Refining a minibinder against the nitrogen fixation protein NifU

The target, NifU from Mycoplasmatota: MHFNQNEAREIVMKHYMNPENKKNLNEATDTQSFFSTSCADKLVLKRKWKGDLLDEVSFDGHGCAIFLASTDIFLNLIKNKNKDEIARIKEIYTKFVKQENLTEEEISSLGELWVFFNVKTHLNRVNCALLISESILK

The starting binder, a helical protein of 78 residues: NRIEEAFRELFRYIRGDDEAWDALFDIMDDIDSMTEDEFERRVRRFLKRFLKKLSDEEIDDMTDAFVEFYRQKKRQNQ

This is the structural model for those sequences.
Amino acid sequence: MHFNQNEAREIVMKHYMNPENKKNLNEATDTQSFFSTSCADKLVLKRKWKGDLLDEVSFDGHGCAIFLASTDIFLNLIKNKNKDEIARIKEIYTKFVKQENLTEEEISSLGELWVFFNVKTHLNRVNCALLISESILK
Amino acid sequence: NRIEEAFRELFRYIRGDDEAWDALFDIMDDIDSMTEDEFERRVRRFLKRFLKKLSDEEIDDMTDAFVEFYRQKKRQNQ
């Protein structure tokens, strides 16, 4: 698969500039904070679970552009999915960021998360990119 | 809007320039720790370095759009 690095950078910057999911959530069933151990990222995650289904989700916080963009894009992908589906996406995304082998079907399932194909070249950015996926099911 | 147009124009100039993209991300990663004056100086220096064909007037216009972005970002992050 070919990933256009310039296109990826523009998409990341777009989500950094105007995140869709960085907002308050009035009827959240839980609110929880998470912190990166290797960078100064702070994630405040608000979720509304309907049984096993993630009905609504939003975030707040601060951190690097990679953290903010990966959080926004990941939340777009996992809305209205159940915990098993989210766990599967989390597993695929973790492998993707770490540049482990994936099928074309698995890569396709990541949607816009493909933009993080090259973050491993900056080890600090790997942790920023993965904070949301490591946090969402906790 | 003015901010979106400034960023779109910037992306056109730095397309394929790894060093310019890295510098842009470094500025944005530091935005929360900068004052408005520090941000303006960093952006102006960045534009002069990587968009050398722009006139001083064009640099001023672009810098003003980025400072407007800074103000919006600070309001969102309070």
């Amino acid at each position: 698969m070919h990933f256009n690095q310039n296109e990826a950078r523009e998409i990341v910057m777009k989500h950094y500039m105007n995140p869709e999911n960085k907002k308050n959530l009035n009827e959240a069933t839980d609110t929880q904070s998470f912190f990166s151990t290797s960078c100064a990222d702070k994630l405040v995650l608000k979720r509304k679970w309907k049984g096993d289904l993630l009905d609504e989700v939003s975030f707040d916080g601060h951190g690097c552009a990679i953290f903010l963009a990966s959080t926004d894009i990941f939340l777009n992908l996992i809305k209205n999915k159940n915990k098993d589906e989210i766990a599967r996406i989390k597993e695929i995304y973790t492998k993707f960021v770490k540049q482990e082998n994936l099928t074309e079907e698995e890569i396709s399932s990541l949607g816009e998360l493909w933009v993080f194909f090259n973050v491993k070249t900056h080890l600090n950015r790997v942790n920023c990119a993965l904070l949301i996926s490591e946090s969402i099911l906790k | 809007n003015r901010i979106e147009e400034a960023f779109r124009e910037l992306f056109r100039y730095i397309r394929g320039d790894d060093e310019a993209w890295d510098a842009l991300f470094d500025i944005m990663d530091d935005i929360d720790s900068m004052t408005e004056d520090e941000f303006e100086r960093r952006v102006r220096r960045f534009l002069k370095r990587f968009l050398k064909k722009l006139s001083d007037e064009e640099i001023d216009d672009m810098t003003d759009a980025f400072v407007e972005f800074y103000r919006q970002k600070k309001r969102q992050n309070q």

The site centers on a helical stretch of the target running from Asn6 to Met17, with Cys64 and Ala65 nearby. All structures and binding outcomes here are computed, and none are measured. Each trial alters the incumbent, the best binder so far, which at first is the starting design.

Trial 1 is F25L+M28L. In helix 2, binder Phe25 contacts target Arg9, Val12, Met13 and Ala65, while binder Met28 contacts target Met13 and Tyr16. If tested, the pair should come out about level with the incumbent, which stays. Leu28 keeps both partners and Leu25 shifts to target Leu123, so new packing may offset what is lost.

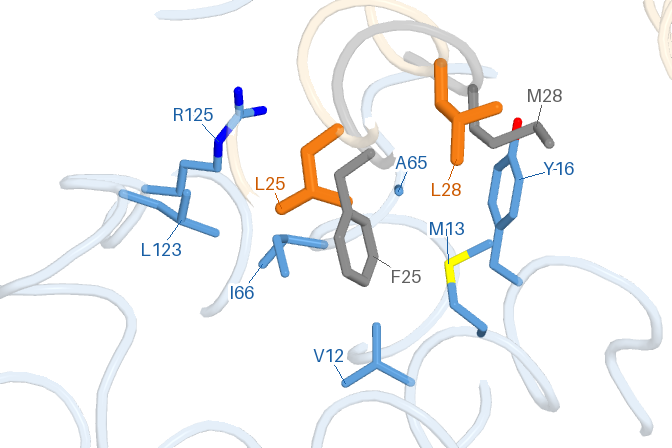
F25L+M28L near target Met13, Tyr16 and Leu123, with old side chains gray, new ones orange and target residues blue. These views use one predicted model apiece and draw its polar contacts as dashes; the text follows the consensus of the predictions, so the two can differ.

Trial 2 makes F69V+N77E in helix 4. Binder Phe69 rests on target Tyr16 and Met17, and binder Asn77 grazes target Lys22. With these installed, the binder is predicted to be far inferior. Neither new residue holds a steady contact, and valine is probably too short to replace the ring.

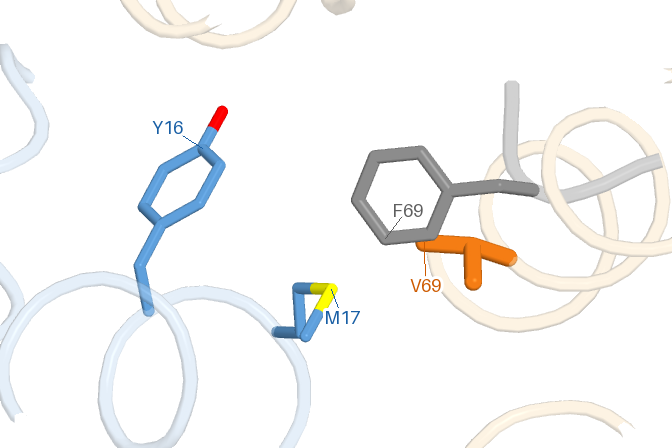
F69V beside target Tyr16 and Met17.

Trial 3 is F11I+L24K. Binder Phe11, in helix 1, and Leu24 both lean on target Met13, with Phe11 also reaching target Glu10. In predicted binding, the incumbent has a large advantage. The variant finds no reliable docking arrangement, perhaps because a ring is lost and a charge enters a nonpolar cluster.

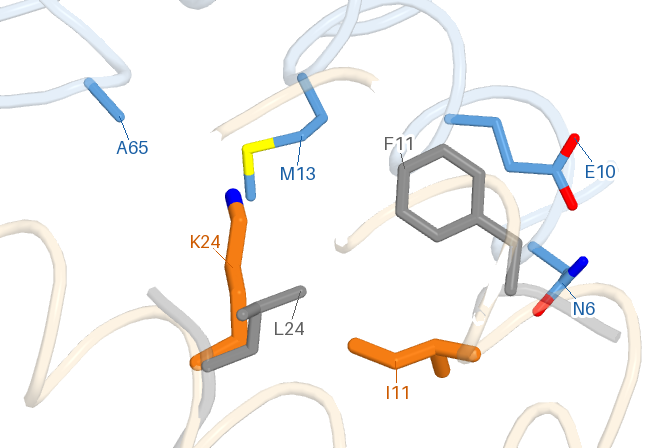
F11I+L24K laid onto the earlier design's pose, near target Glu10 and Met13.

Trial 4 tries D29L+I31Y. Binder Asp29 touches target Cys64 and hydrogen-bonds to the backbone of target Ala65, while binder Ile31 brushes target Tyr16. Modelled recognition of the target is much poorer. The variant cannot be placed with confidence, and leucine's inability to accept that hydrogen bond may contribute.

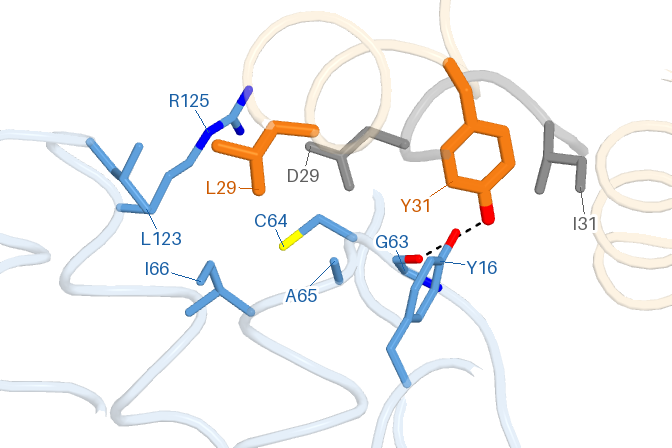
D29L+I31Y near target Tyr16, Cys64 and Ala65.

Trial 5 is G16H+M28W. Binder Gly16, in a loop, makes a backbone hydrogen bond to target Asn6, and binder Met28 lies against target Met13 and Tyr16. This pair should fall far behind the incumbent. No dependable pose emerges. Histidine may strain a turn suited to glycine, or tryptophan may crowd the interface.

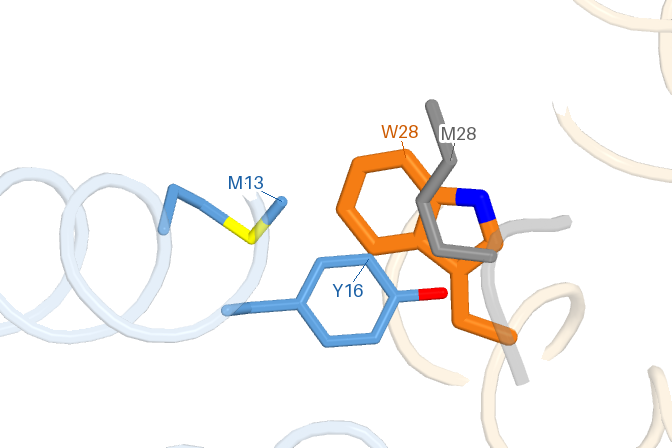
M28W beside target Met13 and Tyr16.

Trial 6, F11N+M28F, replaces the binder ring on target Glu10 and Met13 and the binder methionine on target Met13 and Tyr16. The result is predicted to be an inferior binder. Phe28 keeps both partners, whereas Asn11 hydrogen-bonds to Glu10 but leaves Met13. The polar bond may be poor payment for the lost nonpolar cover.

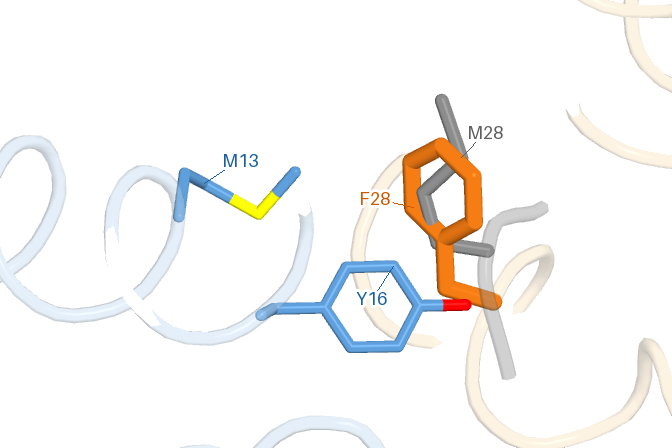
M28F against target Met13 and Tyr16.

Trial 7 is L24W+K73M. Binder Leu24 touches target Met13, and binder Lys73 lies along target Tyr16, hydrogen-bonding to its backbone. The computed advantage goes to the incumbent by a wide margin. Both packing contacts survive, but methionine cannot make lysine's bond, and tryptophan may be too bulky.

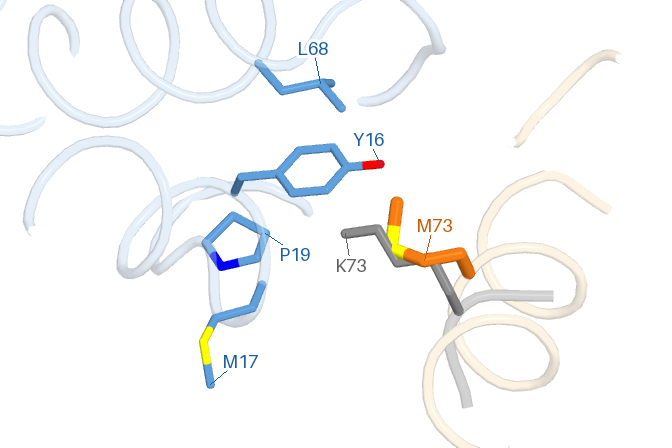
K73M near target Tyr16, Met17 and Pro19.

Trial 8, F25Q+K73I, changes the binder ring over target Arg9, Val12, Met13 and Ala65, plus the binder lysine on target Tyr16. Recognition is expected to be far poorer. Gln25 only skims target Ile66 and Arg125, and Ile73 has no stable partner. Unlike leucine earlier, polar glutamine seems to find no replacement packing.

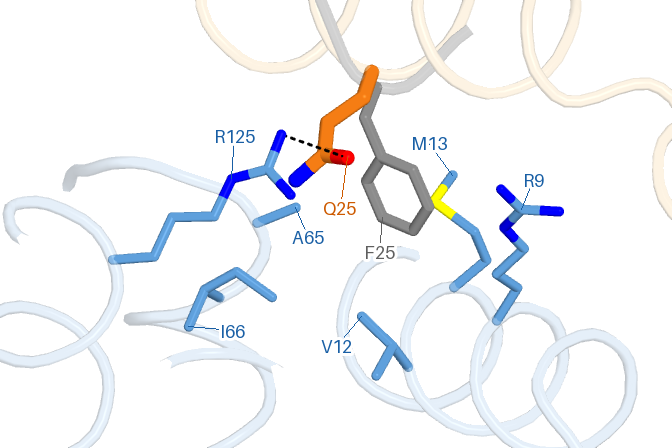
F25Q among target Val12, Met13, Ile66 and Arg125.

Trial 9 is D29F+N77Q. Binder Asp29 engages target Cys64 and Ala65, and binder Asn77 just reaches target Lys22. If tested, the variant should trail the incumbent badly. Gln77 grazes target His62. Phe29 packs against target Ala65 and Arg125 without the hydrogen bond, and binder Phe25 loses Ala65, suggesting that the new ring intrudes on its neighbor.

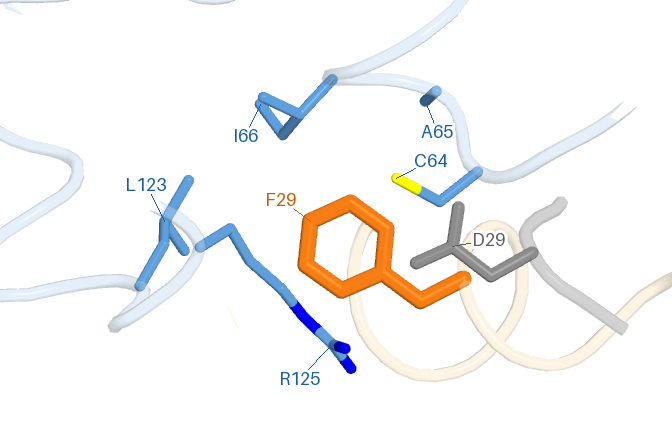
D29F near target Cys64, Ala65 and Arg125.

Trial 10 makes L24Q+Q76W. Binder Leu24 sits on target Met13, while binder Gln76 scarcely meets target Lys22. The modelled binder proves far inferior. Gln24 still touches Met13, and Trp76 gains target Pro19 and a backbone hydrogen bond with Lys22. These contacts do not explain the drop, though burying a polar glutamine could.

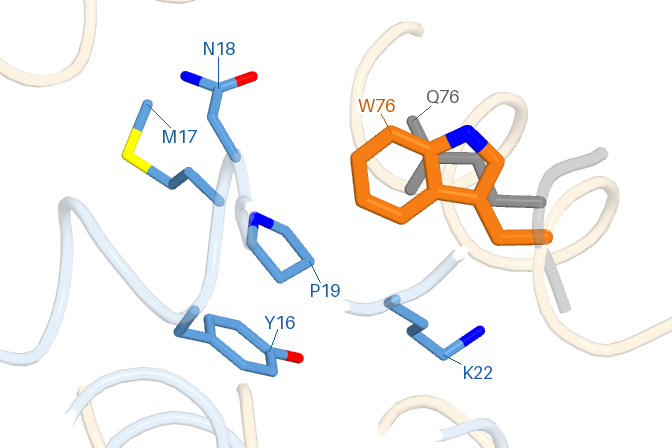
Q76W beside target Pro19 and Lys22.

Trial 11 is I3L+R15D. Binder Ile3 brushes target Met17, and the binder's loop residue Arg15 rests on target Asn6. Predicted binding strongly favors the incumbent. Leu3 makes no lasting contact. Asp15 hydrogen-bonds to Asn6 but brings its negative charge close to target Glu10, where repulsion is likely.

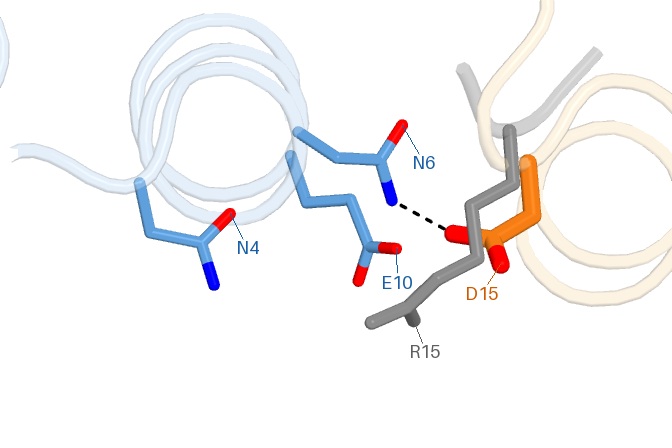
R15D near target Asn6 and Glu10.

Trial 12 is R8Y+M28A. Binder Arg8, in helix 1, has no steady partner, and binder Met28 covers target Met13 and Tyr16. Computed recognition is better, and the variant becomes the incumbent. Tyr8 packs against target Lys14, Ala28 retains Tyr16, and binder Glu4 now engages target Met17 and Asn18. The ring may add useful surface, or alanine may let the helices settle closer, but their effects are not separated.

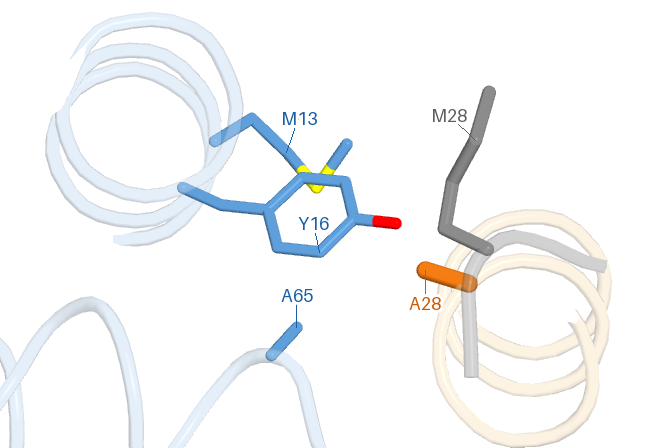
M28A near target Met13, Tyr16 and Ala65.

Trial 13 adds E4I+I31L to this new incumbent. Binder Glu4 touches target Met17 and hydrogen-bonds to target Asn18, while binder Ile31 grazes target Tyr16. The pair should come out roughly level, so the incumbent stays. Ile4 keeps only Met17 and Leu31 remains peripheral, suggesting that the bond from position 4 is dispensable.

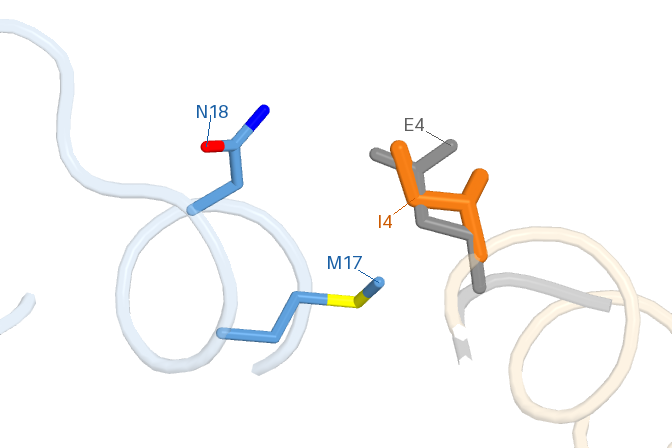
E4I beside target Met17 and Asn18.

Trial 14 is D18T+K73N. Binder Asp18 forms a salt bridge with target Arg9, and binder Lys73 packs along target Tyr16. With these installed, the binder is expected to be inferior. Uncharged Thr18 hardly reaches Arg9, and the shorter Asn73 loses Tyr16. Binder Asp22 takes up a bridge to Arg9, apparently without making up the loss.

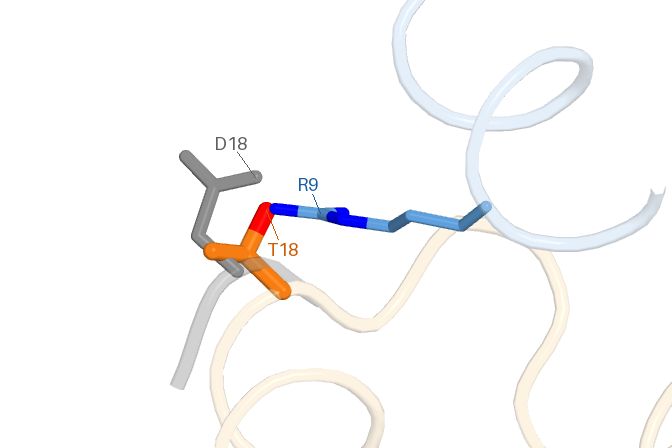
D18T near target Arg9.

Trial 15 tries D32E+F69Y. Binder Asp32 lightly touches target His62 and Gly63, and binder Phe69 spans target Tyr16 and Met17. The predicted advantage lies with the incumbent. Glu32 stays marginal, Tyr69 keeps only Met17, and binder Glu4 loses its contacts. The added hydroxyl may push the ring out of place.

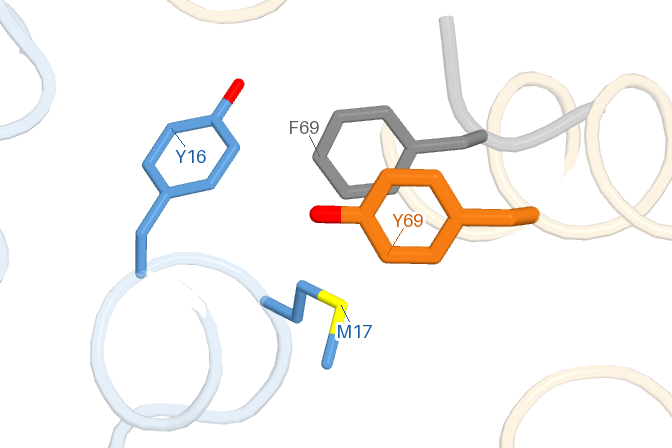
F69Y beside target Tyr16 and Met17.

Trial 16 is E4Y+Q76Y. Binder Glu4 meets target Met17 and Asn18, and binder Gln76 skims target Lys22. Modelled recognition is intact but no better, and the incumbent stays. Tyr4 keeps both partners and the hydrogen bond, while Tyr76 packs on Lys22. Extra aromatic surface at these edges seems to add little.

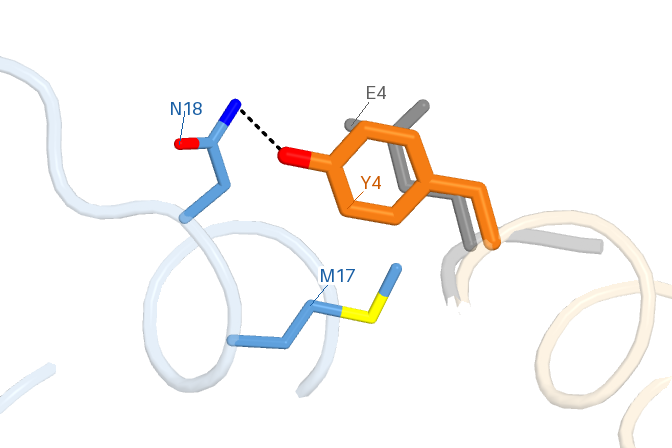
E4Y against target Met17 and Asn18.

Trial 17 is E4D+Q72R. Binder Glu4 contacts target Met17 and Asn18, while binder Gln72, in helix 4, has no regular partner. If tested, the variant should come out ahead, and it becomes the incumbent. Asp4 preserves the old contacts, and Arg72 hydrogen-bonds to Asn18 and the Met17 backbone. Arginine's reach plausibly explains the gain, although neither substitution is tried alone.

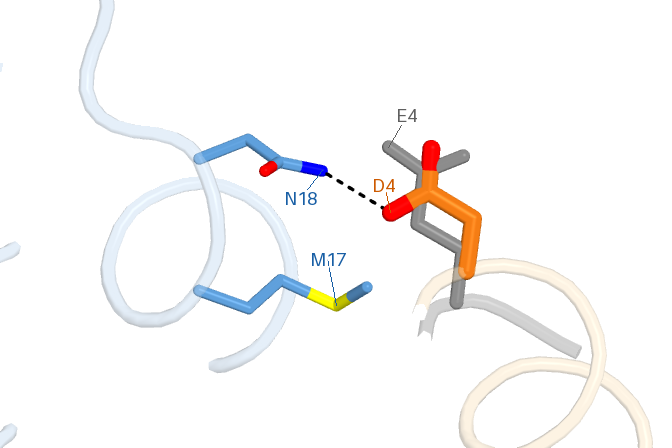
E4D beside target Met17 and Asn18.

Trial 18 is F25I+F69H. Binder Phe25 covers the target patch around Val12, Met13 and Ala65, and binder Phe69 covers target Tyr16 and Met17. The binder is predicted to be far inferior. Ile25 keeps only Met13, His69 keeps only Met17, and binder Asp29 loses a salt bridge to target Arg125. Smaller side chains probably leave both patches underfilled.

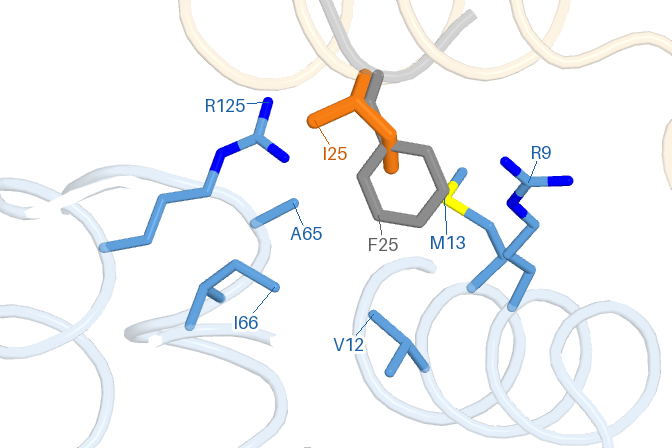
F25I near target Val12, Met13 and Ala65.

The best design overall comes from trial 17, carries E4D+R8Y+M28A+Q72R, and is predicted to bind far better than the start.

Its sequence: NRIDEAFYELFRYIRGDDEAWDALFDIADDIDSMTEDEFERRVRRFLKRFLKKLSDEEIDDMTDAFVEFYRRKKRQNQ

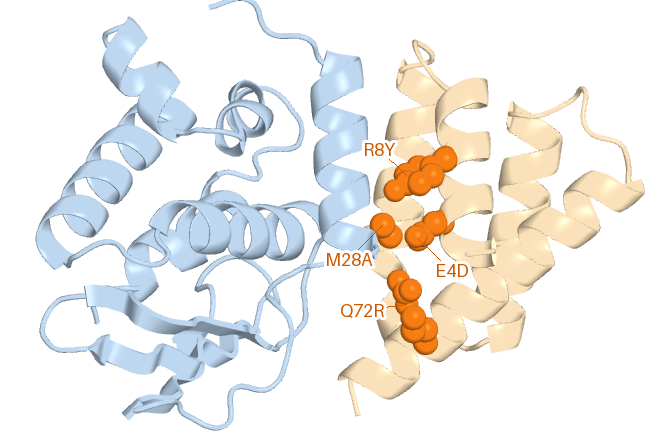
The final complex, with the target pale blue, the binder pale orange and side chains that differ from the start as orange spheres.

For this target, the predictions favor nonpolar cover over its Met13, Tyr16 and Met17, supplied by phenylalanines at binder positions 7, 11, 25 and 69 and leucine at 24. Leucine at 25 is tolerated alongside leucine at 28. The best design has a small alanine at 28 and a tyrosine at 8 against target Lys14.

Around that core, the predictions favor matched polar partners: binder Asp18 and Asp22 for target Arg9, binder Arg15 for target Glu10, and binder Asp29 for the target's Ala65 backbone and Arg125. Binder Gly16 bonds to target Asn6, binder Arg72 reaches target Met17 and Asn18, and binder Lys73 lines target Tyr16. Position 4 accepts varied side chains.

With the caution that every substitution is judged in a pair, the predictions argue against polar residues at binder positions 11, 24 and 25, large rings at 24 or 28, nonpolar residues at 29, an acid at 15, and the replacements tried for Phe69 and Lys73.